Designing a minibinder against a Paenibacillus GRAM domain-containing protein

The surface covered by the binder was a stretch of beta strands and adjoining loops on a GRAM domain-containing protein from Paenibacillus. It presented tyrosines, histidines and small nonpolar side chains, along with several basic residues.

Target sequence: MSWIAAQSYYKVERILTGTEMKAVKEPRQMLLYDGHLQTKRRSFPLDEVHDLSFRPMGEEGGILYVHTGHGVYAYTVPEDPAAFIEIFKQHTEAK

The starting binder, a helical protein of 78 residues: QKKRKKLKRLVLNYLREALSATSNKKAKKYTRYMIKFFDRVFDNGSDREVEEVVYSFLENDEDEQVYEIFDELKEYFQ

Structure prediction before any mutation:
């Protein structure tokens, strides 16, 4: 495995426990490779990714956006992904 | 109807929040086009067209924010 950088994110799942719906966080990782950005369920060729951006929510984490020509994809991150975003930008600017 | 207007607000707010989070010119341009596209679909599309477009575009189920949109969509068309 030869990723350049990794960013933790989580998927919020809603599960029924008795008569209640509860939110459960599943930890996952977003991996930057030389030619693509990989999440659990999606692979984004880097030539398709226009930007990675962050919107703070609450005290630490927030929403990391993957902007593509096919859509915008949001990921809940536990901390500011600024370092991950900077690595992405430097990597893609080398083109 | 009233429920379509709520769904429209939720979808457009999702896109506007993404738009405000980026300073990249290409990402802004494409996100603005998506906002205009959805605005036209909500205004002019049939209920089925709205459902199909919203679902296929926002079916990224890894994010907590889309659950509210999908809950509203489910109630509207079920």
């Amino acid at each position: 495995m030869s990723w350049i950088a990794a960013q933790s994110y989580y998927k919020v799942e809603r599960i029924l426990t008795g008569t209640e719906m509860k939110a459960v966080k599943e930890p996952r990782q977003m991996l930057l490779y030389d030619g693509h950005l990989q999440t659990k369920r999606r692979s984004f060729p880097l030539d398709e990714v226009h930007d990675l951006s962050f919107r703070p929510m609450g005290e630490e984490g927030g929403i990391l956006y993957v902007h593509t020509g096919h859509g915008v994809y949001a990921y809940t991150v536990p901390e500011d992904p600024a370092a991950f975003i900077e690595i992405f930008k430097q990597h893609t600017e080398a083109k | 109807q009233k429920k379509r207007k709520k769904l429209k607000r939720l979808v457009l707010n999702y896109l506007r929040e993404a738009l405000s989070a980026t300073s990249n010119k290409k990402a802004k341009k494409y996100t603005r086009y998506m906002i205009k596209f959805f605005d036209r679909v909500f205004d002019n599309g049939s209920d089925r067209e709205v459902e199909e477009v919203v679902y296929s575009f926002l079916e990224n189920d890894e994010d907590e924010q889309v659950y509210e949109i999908f809950d509203e969509l489910k109630e509207y068309f079920q």

All structures and effects described here came from a structure prediction model, and real binding may differ. Each round mutated the running best and was compared with it.

Round 1. Phe37Leu changed a residue in the binder's second helix that had no consistent contact with the target. The mutation was predicted to strengthen binding and was kept. Leucine made no consistent contact either, so the interface offered no explanation, although the binder's own packing may have changed.

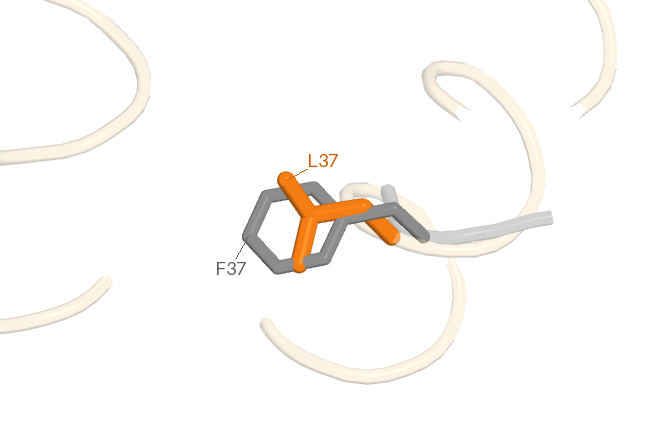
Phe37Leu, with no target residue near enough to draw; close-ups show the old side chain in gray, the new in orange and target residues in blue. Here and below, any dashes link polar atoms that lie close in one sampled model; the description keeps to bonds found in a majority of the models.

Round 2. Tyr67Glu replaced a fourth-helix tyrosine that lay against target Val12 and Arg14 and hydrogen-bonded to the Val12 backbone. This was expected to enhance affinity and was carried forward. Glutamate formed a salt bridge with target Lys11, while binder Gln65 lost touch with target Ile63. An acid plausibly suited this basic neighborhood better than the ring had.

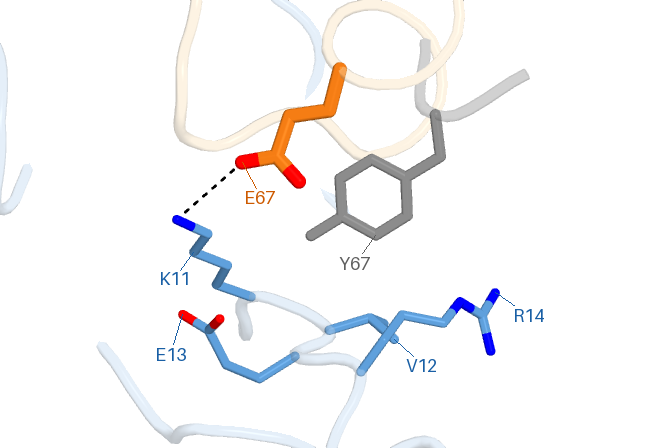
Tyr67Glu beside target Lys11, Val12, Glu13 and Arg14.

Round 3. Ala18Ser/Ser23Pro/Met34Ile/Phe57Leu came next. Binder Ala18 had rested on target Tyr65 and Met34 on target Gly71 and Val72, while Ser23 grazed target Asp51 and Phe57 grazed target residues 70 to 72. The set was computed to be strongly unfavorable and was discarded. The model could not place the variant reliably. A hydroxyl at a nonpolar contact or a proline distorting the loop might have been responsible, but neither was tested alone.

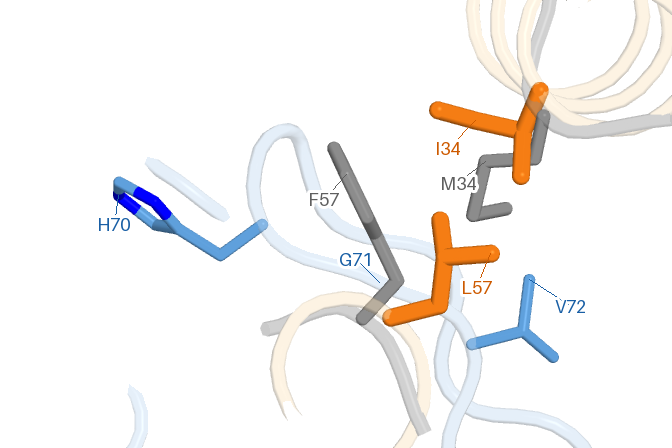
Met34Ile and Phe57Leu, laid onto the earlier design's pose, near target His70, Gly71 and Val72.

Round 4. Ala27Leu enlarged a second-helix residue that sat against target His67. Binding was predicted to weaken sharply, and alanine stayed. Again no trustworthy binding arrangement emerged. This single change suggested that the helix approached the target too closely to accommodate leucine.

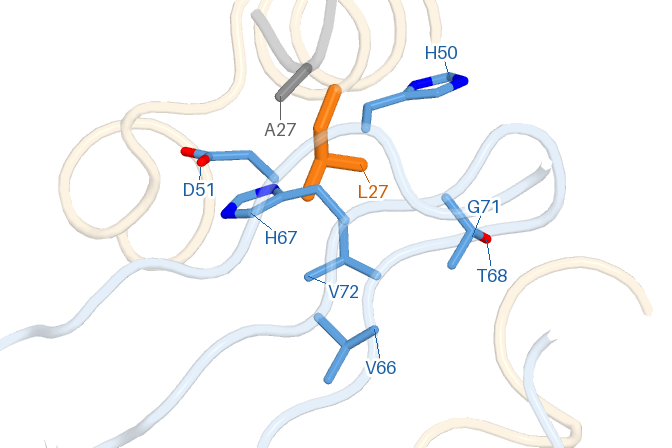
Ala27Leu, laid onto the earlier design's pose, near target His50, Asp51, His67 and Val72.

Round 5. In Tyr14Phe/Glu59Pro/Asp63Asn, binder Tyr14 and Asp63 had both touched target Ala74, and the backbone of Glu59 had hydrogen-bonded to target Arg42. The combination was computed to be favorable and became the running best. Phe14 reached target Val72 as well as Ala74, Pro59 lay against target Tyr73, and Asn63 added a hydrogen bond to target Thr76. Binder Asp61 also gained a salt bridge with target Arg42, though a few contacts elsewhere disappeared. Better nonpolar packing may have helped, but no single mutation could be credited.

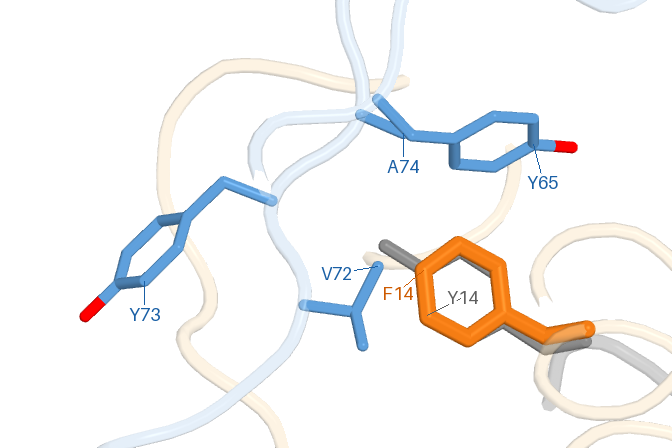
Tyr14Phe beside target Tyr65, Val72, Tyr73 and Ala74.

Round 6. Tyr30Lys/Pro59Glu/Asp61Ser altered three binder contacts: Tyr30 hydrogen-bonded to the backbone of target Gly69, Pro59 touched target Tyr73, and Asp61 paired with target Arg42. Predicted affinity hardly moved, and the set was not adopted. Lys30 preserved the hydrogen bond and reached target His70, whereas Glu59 and Ser61 only brushed the surface. Either the lost contacts mattered little or the changes offset one another.

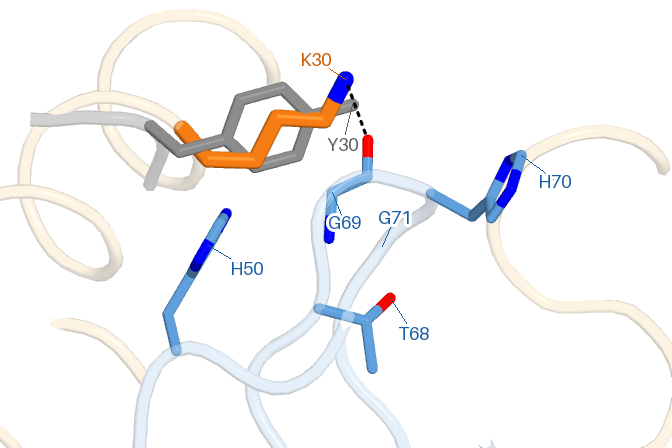
Tyr30Lys near target His50, Gly69 and His70.

Round 7. Glu17Asn/Tyr30Gln/Leu58Val/Phe70Tyr changed the binder glutamate paired with target Arg55, the tyrosine bonded to target Gly69, and two residues without lasting target contacts. Together they were expected to enhance affinity, and all four were retained. Asn17 still lay against Arg55 without the salt bridge, and Gln30 kept the bond to Gly69. Val58 skimmed target Val72, while Tyr70 stayed clear. Elsewhere, binder Phe14 reached target Tyr65, binder Asp61 paired with target Arg41, and binder Phe57 formed a backbone-to-backbone hydrogen bond with target Val72. The benefit may have come from this resettling, though its source was not isolated.

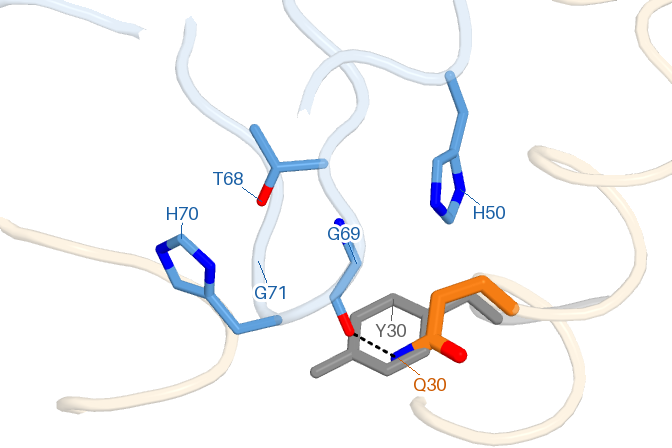
Tyr30Gln near target His50, Thr68, Gly69 and His70.

Round 8. Asn24Ser/Lys26Arg/Met34Gly/Ser56Ala followed. Binder Asn24 had touched target Asp51 and hydrogen-bonded to the backbone of target His50, Lys26 had leaned on that histidine, and Met34 and Ser56 had grazed the target's His70 loop. The set was computed to be neutral and was left behind. Ser24 lost the hydrogen bond, Arg26 stayed on His50, Gly34 lost contact and Ala56 remained marginal. New contacts from binder Gln30 and Pro59 may have compensated.

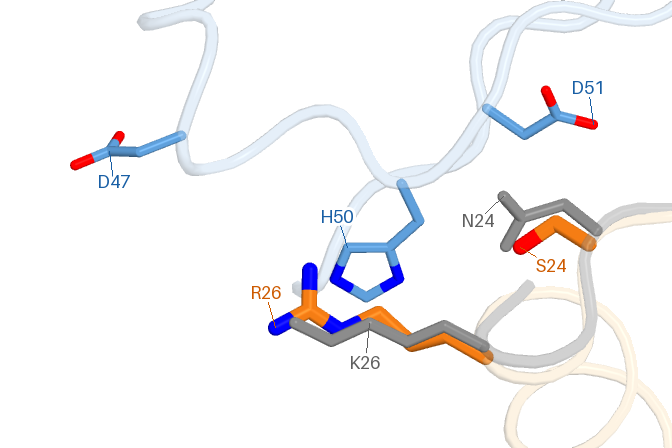
Asn24Ser and Lys26Arg near target Asp47, His50 and Asp51.

Round 9. Glu67Asp shortened the binder acid paired with target Lys11. Affinity was expected to stay much the same, so glutamate remained. Aspartate formed the same salt bridge, probably because the flexible lysine could meet either length.

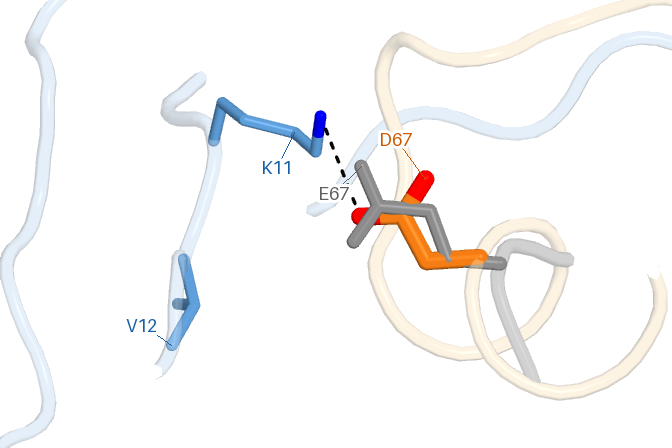
Glu67Asp beside target Lys11 and Val12.

Round 10. Met34Arg replaced a binder residue that only skimmed target His70, Gly71 and Val72. No clear change in binding was predicted, and the running best stood. Arginine touched Gly71 and hydrogen-bonded to the backbones of target Thr68 and Gly69, but binder Gln30 switched its bond from Gly69 to target His50. New hydrogen bonds can bring little when they displace existing ones or bound water.

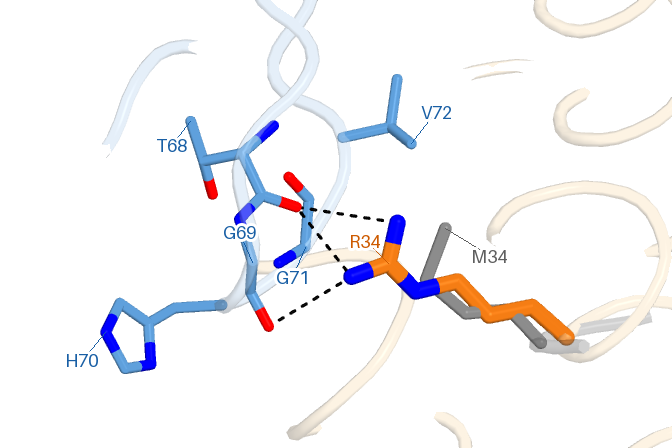
Met34Arg beside the target segment from Thr68 to Val72.

Round 11. Asn17Asp/Lys29Ser/Pro59Glu/Asn63Asp made the binder more negative. Asn17 had touched target Arg55, Lys29 had no regular partner, Pro59 had rested on target Tyr73, and Asn63 had contacted target Ala74 and Thr76. The set was expected to reduce affinity greatly and was dropped. Asp17 gained a salt bridge with Arg55 and the Glu59 backbone bonded to target Arg42, but Asp63 lost the Thr76 hydrogen bond. Binder Phe14 and Phe57 both lost their contacts with target Val72. Disturbance of these central contacts may have outweighed the new charge pair.

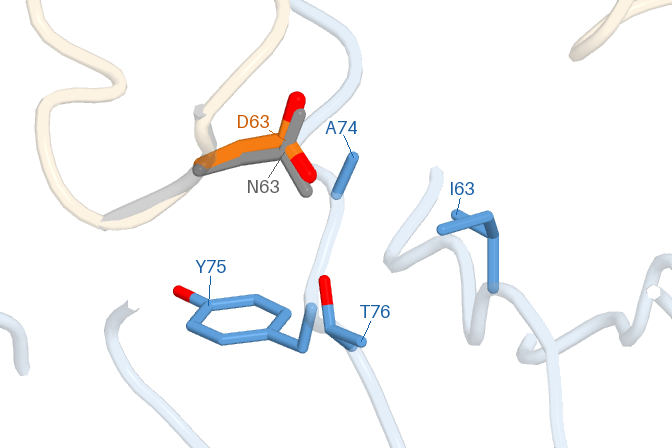
Asn63Asp near target Ile63, Ala74, Tyr75 and Thr76.

Round 12. In Ala21Ile/Phe57Ile/Glu67Leu, the original binder residues had touched target Tyr65, bonded to the target Val72 backbone and paired with target Lys11, respectively. The computed effect was negligible, and none was kept. Ile21 additionally reached target Phe54, and Ile57 preserved the backbone bond. Leu67 traded the salt bridge for packing against target Val12 and Arg14, while binder Glu62 lost target Tyr9. Added nonpolar contact may have balanced the polar losses.

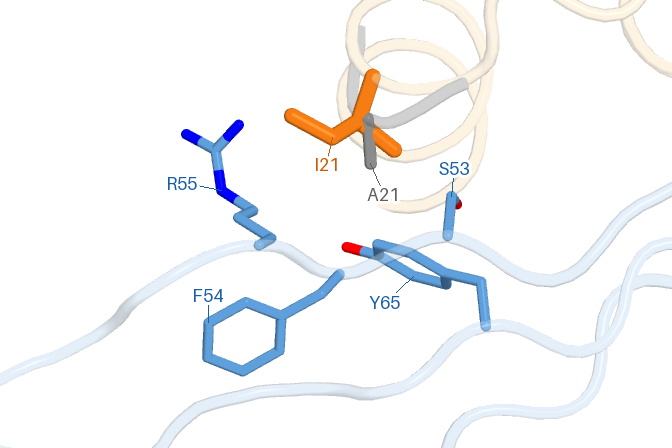
Ala21Ile near target Ser53, Phe54, Arg55 and Tyr65.

Round 13. Phe14Asp put an acid in place of the first-helix ring lying on target Tyr65, Val72 and Ala74. The mutation was computed to be highly unfavorable, and phenylalanine was retained. Aspartate made only glancing contact with Tyr65. A short, charged side chain probably could neither cover this hydrophobic patch nor shed its water cheaply beside it.

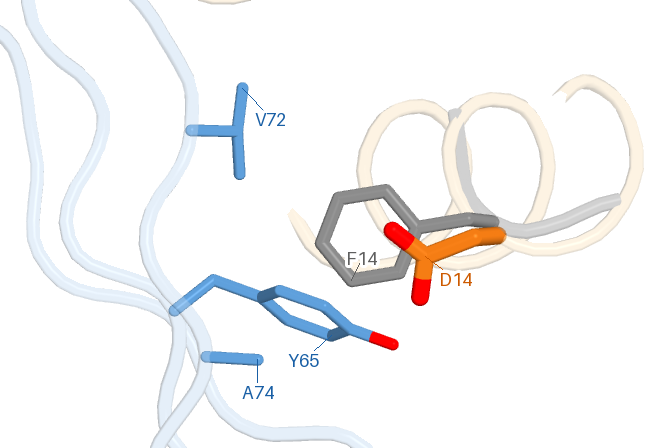
Phe14Asp beside target Tyr65, Val72 and Ala74.

Round 14. Leu15Ala/Asn17Arg/Glu67Gln changed binder residues that had grazed target Val72, touched target Arg55 and paired with target Lys11, respectively. The trio was predicted to weaken binding substantially and was set aside. Ala15 lost contact, Arg17 brought a positive charge close to Arg55, and Gln67 swapped the salt bridge for a hydrogen bond to the target Val12 backbone. Binder Glu62 also lost hydrogen bonds to target Thr39 and Arg41. Charge repulsion was a plausible contributor, but it could not be separated from the other changes.

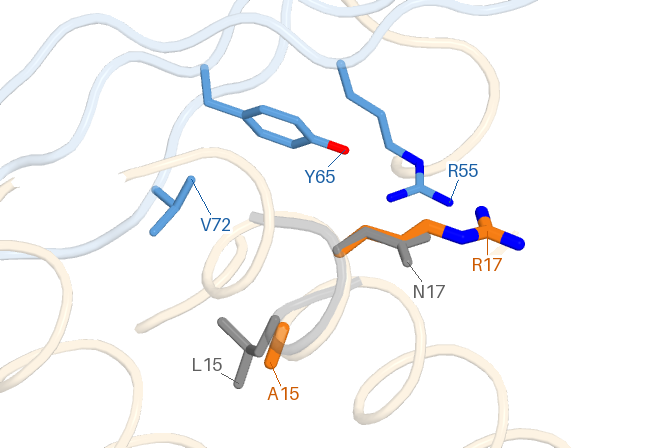
Asn17Arg and Leu15Ala near target Arg55, Tyr65 and Val72.

Round 15. Asn17Ala trimmed the binder side chain lying against target Arg55. Expected affinity was essentially unchanged, and asparagine stayed. Alanine still touched Arg55, suggesting that the amide contributed little.

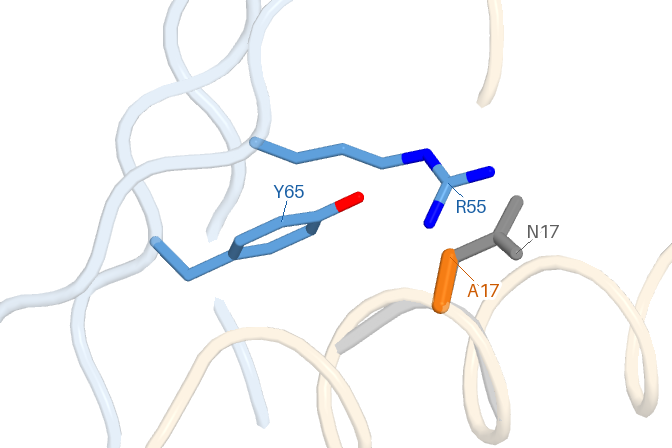
Asn17Ala beside target Arg55 and Tyr65.

Round 16. Asp61Ser removed a binder loop charge that paired with target Arg41 and Arg42 and lay against target Tyr73. This was computed to be neutral and was not carried forward. Serine kept the Tyr73 contact and hydrogen-bonded to the backbone of target Ala74. As round 6 had suggested, charge here appeared dispensable, perhaps because exposed salt bridges compete with water.

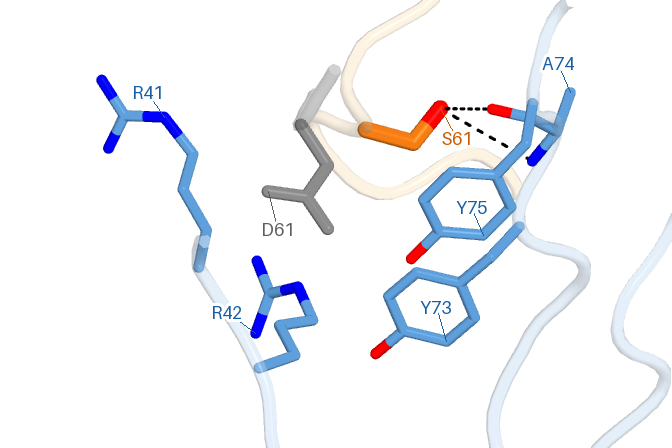
Asp61Ser near target Arg41, Arg42, Tyr73 and Ala74.

Round 17. Ser23Glu changed a binder loop residue with only slight contact to target Asp51. Binding was predicted to remain about the same, and serine was kept. Glutamate was equally peripheral, probably leaving its charge in solvent.

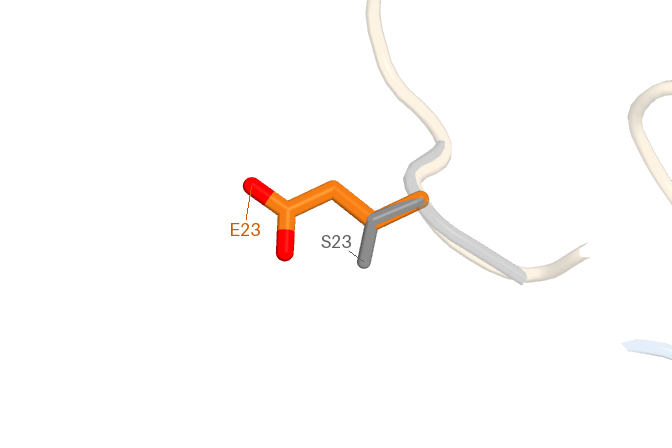
Ser23Glu, with no target residue near enough to draw.

The best design overall came from round 7 and carried Tyr14Phe/Glu17Asn/Tyr30Gln/Phe37Leu/Leu58Val/Glu59Pro/Asp63Asn/Tyr67Glu/Phe70Tyr. It was predicted to bind far more strongly than the starting binder, with a confidently modelled interface.

Final sequence: QKKRKKLKRLVLNFLRNALSATSNKKAKKQTRYMIKLFDRVFDNGSDREVEEVVYSFVPNDENEQVEEIYDELKEYFQ

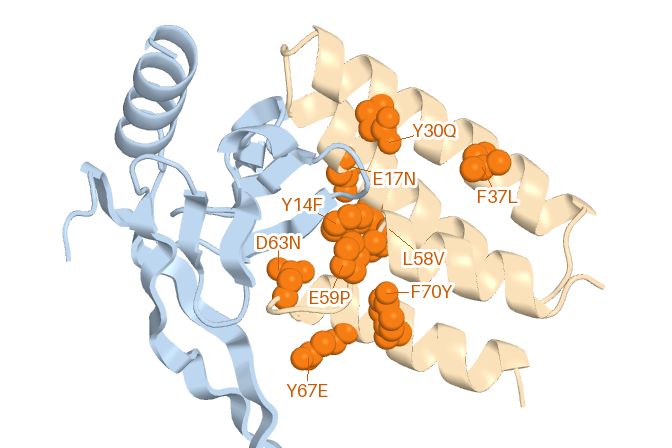
The final complex, with the target pale blue, the binder pale orange and side chains that differ from the start as orange spheres.

The predictions favored an aromatic ring at binder position 14 over target Tyr65, Val72 and Ala74, and a small residue at binder position 27 against target His67. Binder Ala18 and Ala21 also rested on target Tyr65, with apparent room for more bulk at 21. Binder position 30 reached the target Gly69 backbone with several hydrogen-bond donors, while the backbone of binder residue 57 bonded to target Val72, flanked by binder Pro59 on target Tyr73 and Asn63 on target Thr76. Binder Thr22, bonded to target Asp51, and Glu62, held among target Tyr9, Arg28, Thr39 and Arg41, completed the main contacts but were never varied.

Near target Lys11, either acid at binder position 67 served, though leucine was tolerated alongside other mutations. A small neutral residue sufficed at binder position 17, and position 61 needed no charge. The predictions argued most clearly against an acid at 14 and added bulk at 27. They also gave tentative reasons to avoid a positive charge facing target Arg55, or any new salt bridge gained at the expense of the contacts around target Val72.